User: A leucine on a helix of the target sits between two aspartates, a greasy side chain with an acid on either side. It belongs to membrane-associated guanylate kinase, WW and PDZ domain-containing protein 1 from Crassostrea gigas, possibly shown here as a single domain.

The target sequence is: MEFTITLQQLETGFGFRIIGGTEEGSQVSVGHIVPNGSADLDGRLRTGDEITHVDGQNVINSSHHHVVSLMRLAGQRGHVTLGVRRRVLGVVSVNLLRCVTVVKE

The starting nanobody is: EVQLVESGGGLVQAGGSLRLFCAASGFTSGVALDAWLRQAPGKRREWVALIRSDGTINYADSVKDRFTISRDNAKNTVSLQMNSLKPEDTAIYFCARRYPGRPLLWGQGTQVTVSS

How do they meet?

Expert: All structures and outcomes here are computed, and none is measured. Numbering runs sequentially along each chain, without an antibody scheme.

That leucine is target L41, flanked by D40 and D42. Binder L33 rests against it, R52 forms a salt bridge with D40, and R98 hydrogen bonds to the L41 backbone. The nanobody's framework lies along target Q9 to E11 and also touches N36.

User: What happens with binder replacements L to I at position 50 and R to Q at position 98?

Expert: Computed binding goes up. In CDR2, L50 touches target N36, while I50 reaches L41 as well. In CDR3, Q98 gives up the arginine's packing against target L41 and G43 but hydrogen bonds to the backbone of both D40 and L41. Its compact amide may suit that backbone, though either replacement could explain the gain. This mutant becomes the parent sequence.

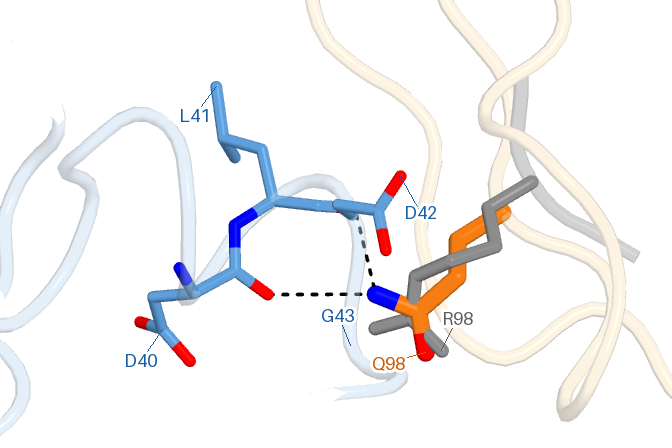
R to Q at position 98 beside target D40 to G43, with the old side chain gray, the new one orange and target residues blue. The close-ups each come from a single predicted structure, whose polar contacts are dashed; the discussion ignores those that don't recur across predictions.

User: What about L to V at position 33, I to R at 50 and R to S at 52?

Expert: This mutant outperforms the parent sequence in silico. R50 takes over the hydrogen bond to target N36 and the salt bridge with D40 from R52. Neither S52 nor V33 in CDR1 keeps a steady contact, but framework L37 and W47 now meet target L41. Moving the charge may let the framework settle against that leucine. All three replacements carry forward into the new parent sequence.

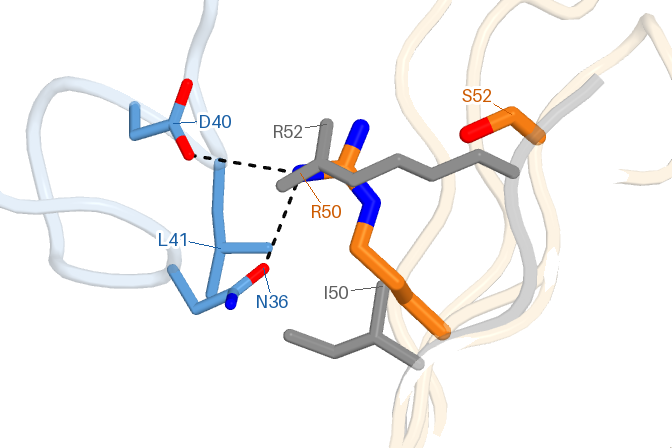
I to R at position 50 and R to S at 52, with target N36, D40 and L41.

User: How do G to L at position 101 and R to E at 102 fare?

Expert: They are predicted to be strongly deleterious, so the parent sequence stands. Both original CDR3 residues only graze target R44, and R102 also brushes D42, yet the mutant has no reliable placement. Such light contacts explain little; the loop may need glycine's flexibility.

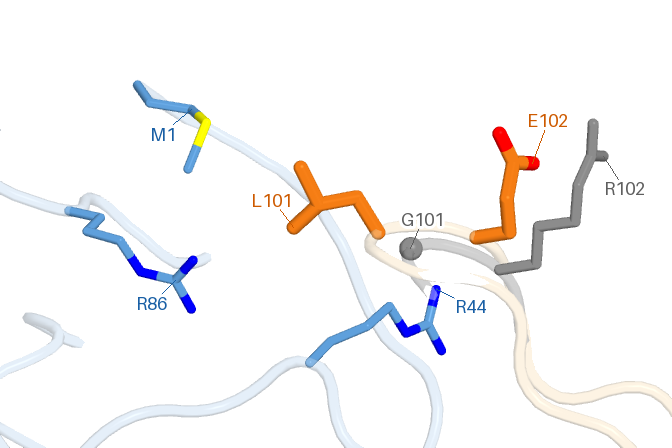
G to L at position 101 and R to E at 102, with target M1, R44 and R86.

User: And R to L at position 50 with L to R at 104?

Expert: Computed binding drops sharply, and the model cannot place the mutant with confidence. Leucine cannot reproduce R50's bonds to target N36 and D40. Meanwhile, a charged side chain replaces L104 of CDR3, which lies against target L41. Either loss could be responsible.

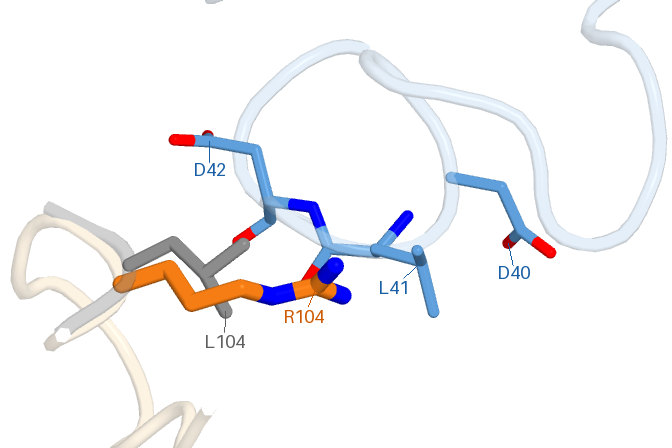
L to R at position 104, overlaid on the parent pose, with target D40, L41 and D42.

User: What comes of R to Y at position 50 and P to D at 103?

Expert: This mutant is far less likely to bind, by the model, and its position is uncertain. Tyrosine can hydrogen bond but has no charge for target D40. Aspartate might seem a partner for target R44, but it removes the proline that rests there and probably shapes CDR3.

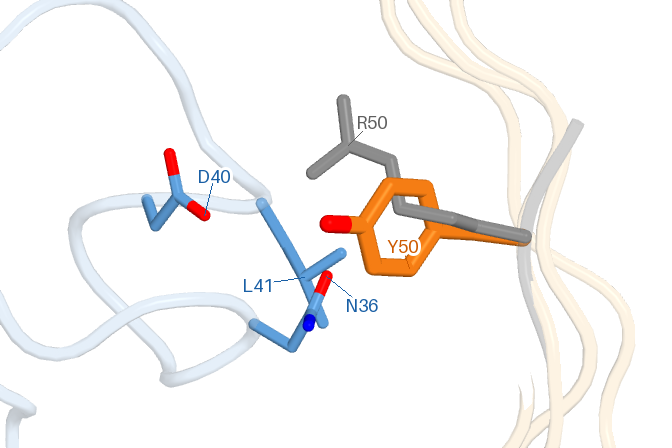
R to Y at position 50, overlaid on the parent pose, with target N36, D40 and L41.

User: Suppose it is R to H at position 50, with L to R at 104?

Expert: The mutant underperforms badly in silico, with no dependable pose. Histidine is shorter than arginine and mostly uncharged, so it is probably a poor partner for target D40. The leucine contact with target L41 is removed too, which leaves the causes entangled.

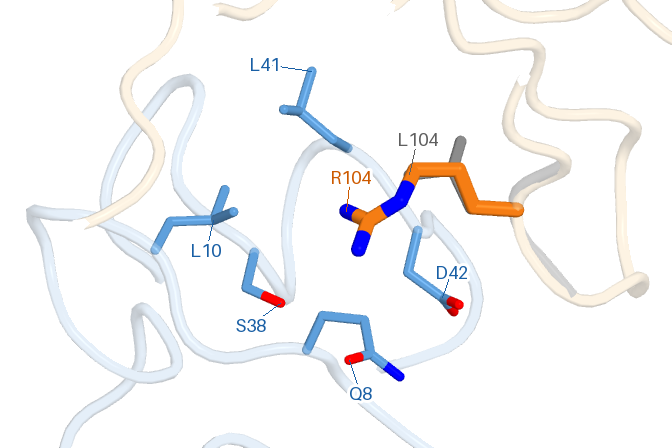
L to R at position 104, overlaid on the parent pose, with target L10, L41 and D42 among the residues drawn.

User: What about A to T at position 35, P to Q at 103 and L to R at 104?

Expert: Computed binding falls steeply, and no clear docking emerges even with R50 intact. In the parent sequence, A35 of CDR1 skims target L41, while P103 and L104 lie against target R44 and L41. All three become larger and more polar, which may spoil a close nonpolar fit.

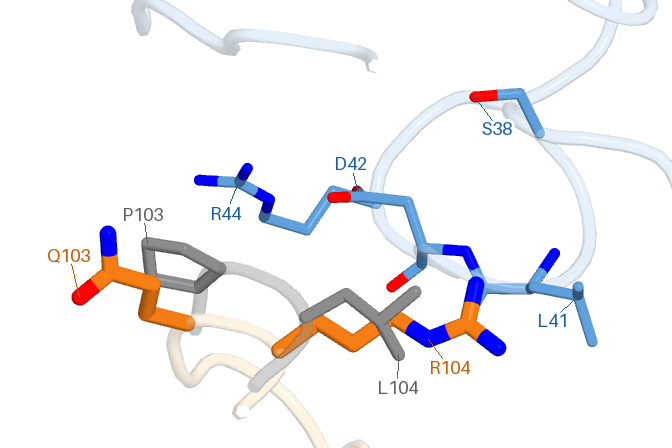
P to Q at position 103 and L to R at 104, overlaid on the parent pose, with target S38, L41, D42 and R44.

User: How does G to R at position 101 do with P to A at 103?

Expert: The pair is predicted to be highly deleterious, leaving the pose unresolved. Both original residues touch target R44, the glycine only faintly. Arginine would bring like charges together, and replacing a glycine and a proline may alter how the loop turns.

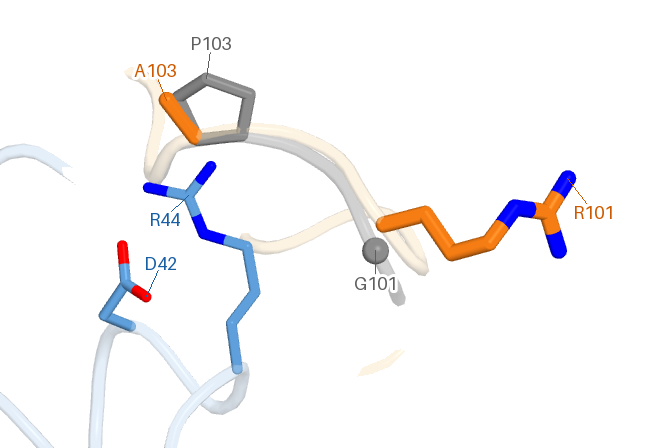
G to R at position 101 and P to A at 103, with target D42 and R44.

User: And Q to Y at position 98 with L to Y at 104?

Expert: By the model, this mutant is much less likely to bind, and it lacks a trustworthy placement. Q98 bonds to the backbone of target D40 and L41, while L104 meets the L41 side chain. Two aromatic rings may crowd that small area.

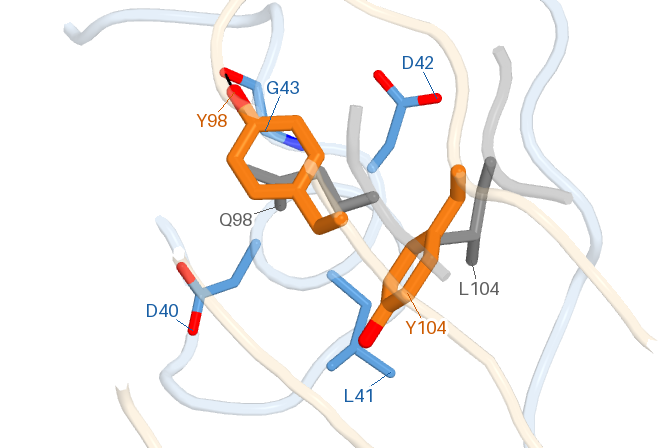
Q to Y at position 98 and L to Y at 104, with target D40 to G43.

User: What follows from R to N at position 102, P to L at 103 and L to M at 104?

Expert: Computed binding goes down heavily, and the docking becomes uncertain. Leucine and methionine keep nonpolar surface for target R44 and L41, so greasiness alone appears insufficient. Loop shape may matter, as may losing R102's charge near target D42.

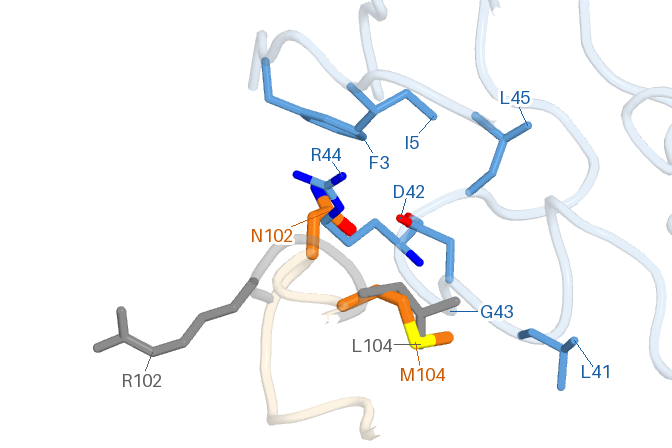
R to N at position 102 and L to M at 104, overlaid on the parent pose, with target L41 to L45 among the residues drawn.

User: What about R to H at position 50, Q to W at 98 and P to Q at 103?

Expert: This mutant underperforms by a wide margin in silico and finds no convincing pose. It replaces the partner of target D40, the amide that bonds to the target backbone and the proline against target R44. The damage cannot be assigned to any one of them.

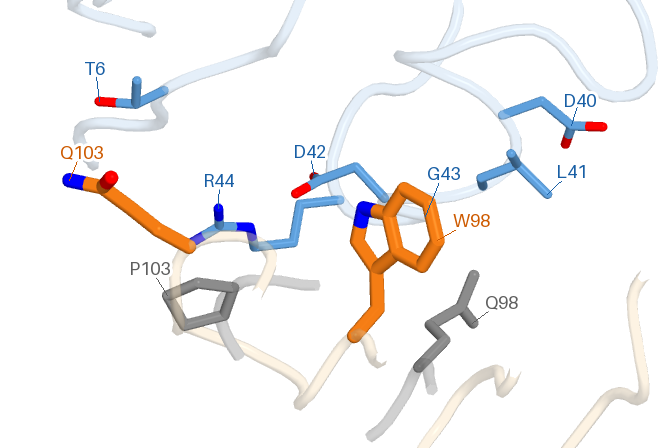
Q to W at position 98 and P to Q at 103, with target T6 and D40 to R44.

User: How about G to L at position 101, R to F at 102 and L to F at 104?

Expert: These are predicted to be severely deleterious, with no reliable arrangement of the complex. Only L104 has a substantial contact to lose, with target L41. The added hydrophobic bulk may fit poorly beside charged target D42 and R44.

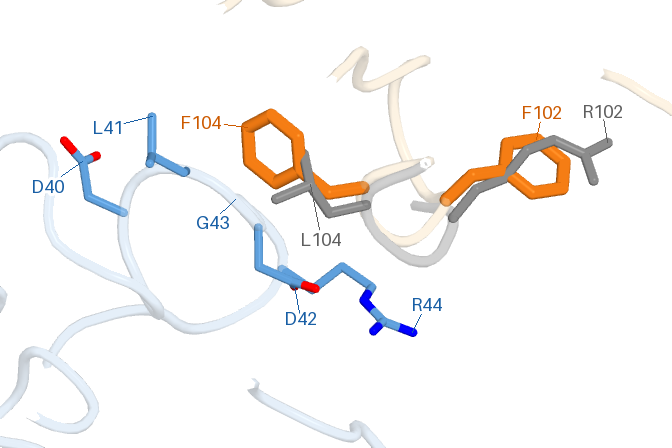
R to F at position 102 and L to F at 104, overlaid on the parent pose, with target D40 to R44.

User: And G to L at position 101 with R to K at 102?

Expert: Computed binding goes far down. The mutant does keep a pose, with L101 still grazing target R44 and K102 brushing D42 and R44. However, binder Q98 loses its hydrogen bond to the D40 backbone. Since the charge at 102 is preserved, a loop shift from losing glycine is plausible, though unproven.

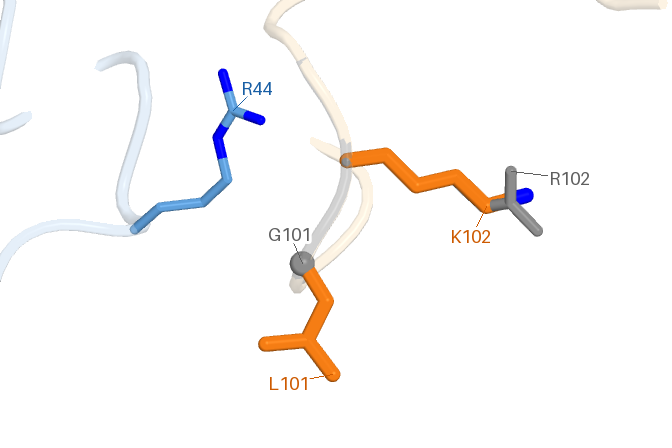
G to L at position 101 and R to K at 102, with target R44.

User: What happens with V to L at position 33, Q to R at 98 and R to E at 102?

Expert: The mutant underperforms the parent sequence in silico. L33 regains target L41, and R98 keeps the backbone bonds while adding contact with G43. E102 loses the light touch on target D42, perhaps through charge repulsion, but the contacts do not clearly explain the decline. A pose survives with E102, which casts more suspicion on L101 in their earlier pairing.

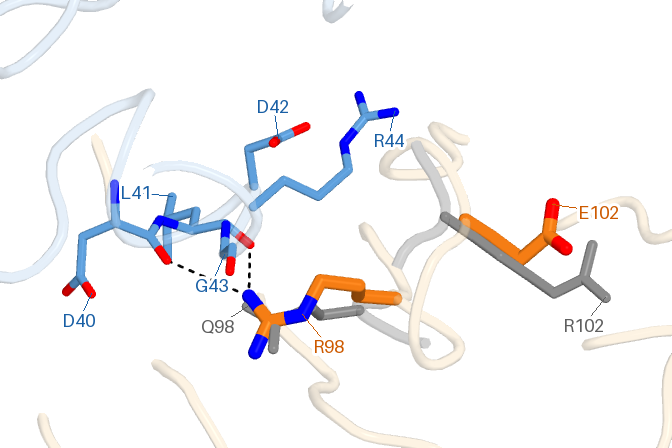
Q to R at position 98 and R to E at 102, with target D40 to R44.

User: What about R to I at position 50 and Q to S at 98?

Expert: Binding is much less likely, by the model, and the placement is unclear. I50 appears in an earlier parent sequence, but there R52 supplies the salt bridge to target D40. Here neither position can, and serine may be too short to reach the backbone as Q98 does.

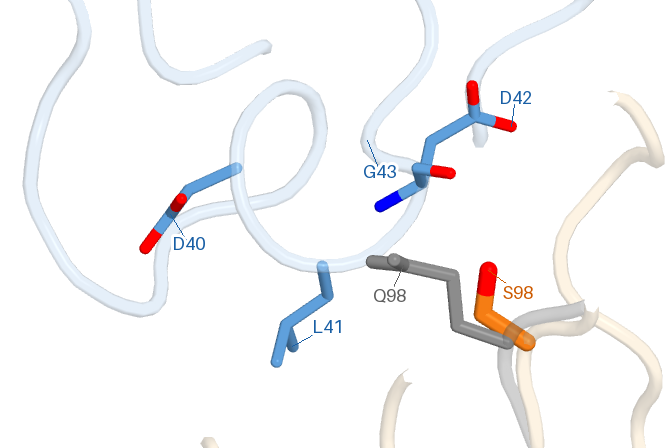
Q to S at position 98, overlaid on the parent pose, with target D40 to G43.

User: How do R to L at position 50, D to S at 54 and Q to F at 98 fare?

Expert: Together they are predicted to be very deleterious, and no firm pose remains. D54 in CDR2 has no steady contact to lose. The likelier causes are leucine and phenylalanine, whose side chains cannot make the polar bonds of R50 and Q98 around target D40.

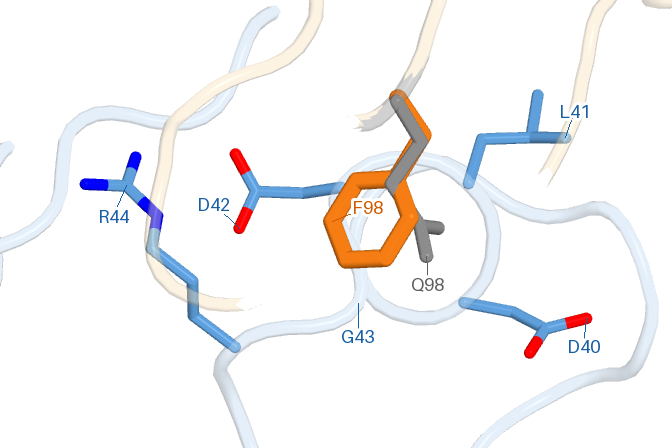
Q to F at position 98, overlaid on the parent pose, with target D40 to R44.

User: And A to P at position 32, V to Q at 33 and R to L at 50?

Expert: Computed binding plunges, and the model cannot settle on a placement. Neither CDR1 residue steadily touches the target in the parent sequence. That points toward the loss of R50's bonds to target N36 and D40, although proline could also distort CDR1.

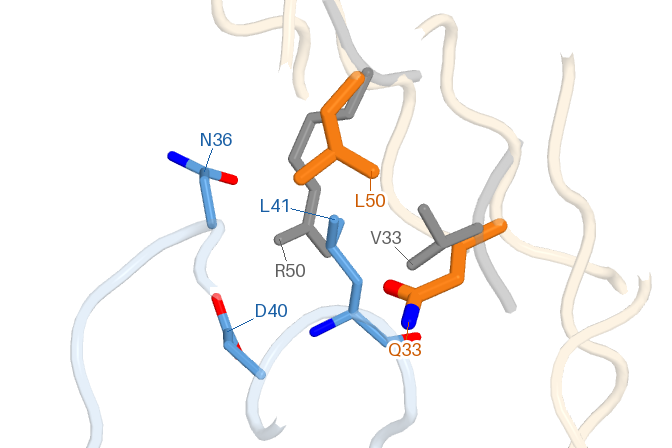
V to Q at position 33 and R to L at 50, overlaid on the parent pose, with target N36, D40 and L41.

User: What about R to L at position 50 with N to E at 58?

Expert: This mutant greatly underperforms in silico, without a credible pose. N58 in CDR2 makes no lasting contact, so the missing salt bridge to target D40 is again the main suspect. An extra negative charge may also be unwelcome near an acidic site.

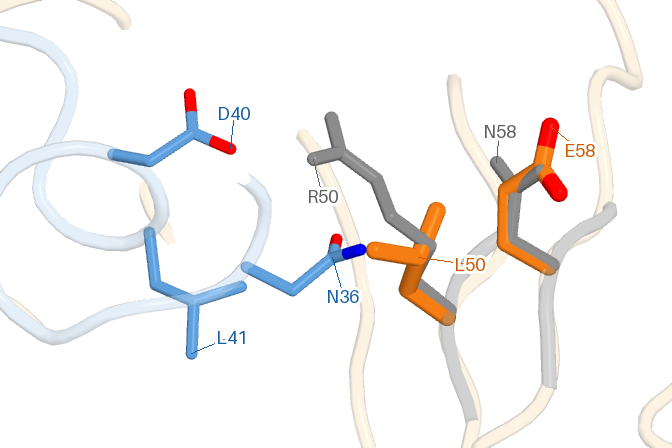
R to L at position 50 and N to E at 58, overlaid on the parent pose, with target N36, D40 and L41.

User: And Q to R at position 98 with L to H at 104?

Expert: By the model, it is far less likely to bind, and its docking is unresolved. R98 can bond to the target backbone in other designs, so suspicion falls more on swapping the leucine against target L41 for a polar ring.

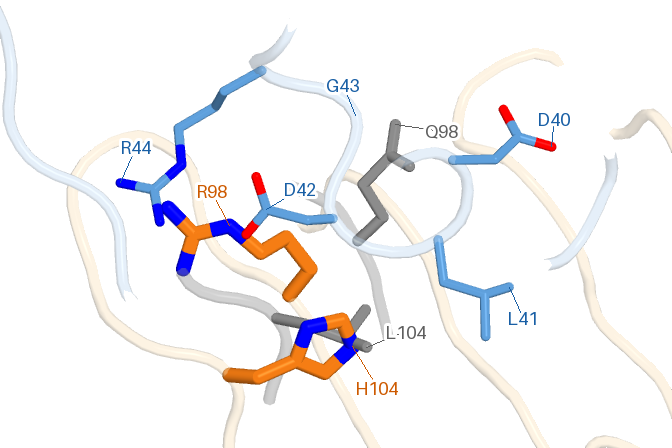
Q to R at position 98 and L to H at 104, with target D40 to R44.

User: Which design comes out best overall?

Expert: It is the parent sequence carrying V33, R50, S52 and Q98. It far outperforms the starting nanobody in silico, and its interface is predicted with confidence.

Its sequence is: EVQLVESGGGLVQAGGSLRLFCAASGFTSGVAVDAWLRQAPGKRREWVARISSDGTINYADSVKDRFTISRDNAKNTVSLQMNSLKPEDTAIYFCARQYPGRPLLWGQGTQVTVSS

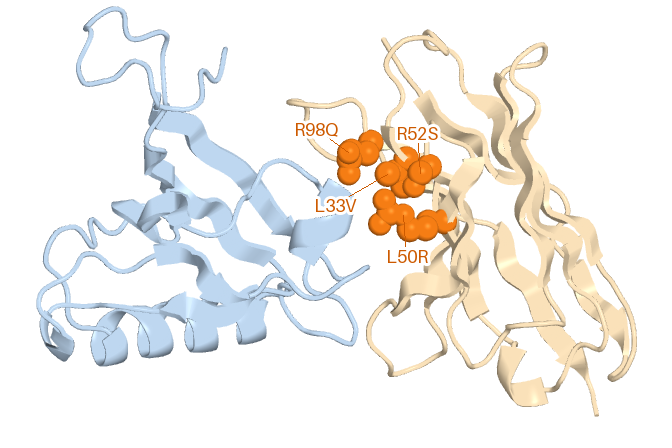
The whole final complex, with the target pale blue, the binder pale orange and side chains that differ from the start as orange spheres.

User: What does this target want from a binder?

Expert: The predictions favor nonpolar side chains around target L41, supplied by binder L37, W47 and L104. They favor an arginine that reaches target D40 and N36, placed at position 50 in the best design, and a glutamine at 98 that bonds to the backbone of D40 and L41. Binder P103 rests against target R44, while binder L37 and R44 to E46 cover target Q9 to E11, a framework patch that no replacement tests.

The predictions disfavor removing R50 with no other arginine to serve D40, putting aromatic rings or serine at 98, and replacing G101, P103 or L104. Because every mutant combines replacements, these preferences are inferred from recurring patterns, and whether any design really binds remains unknown.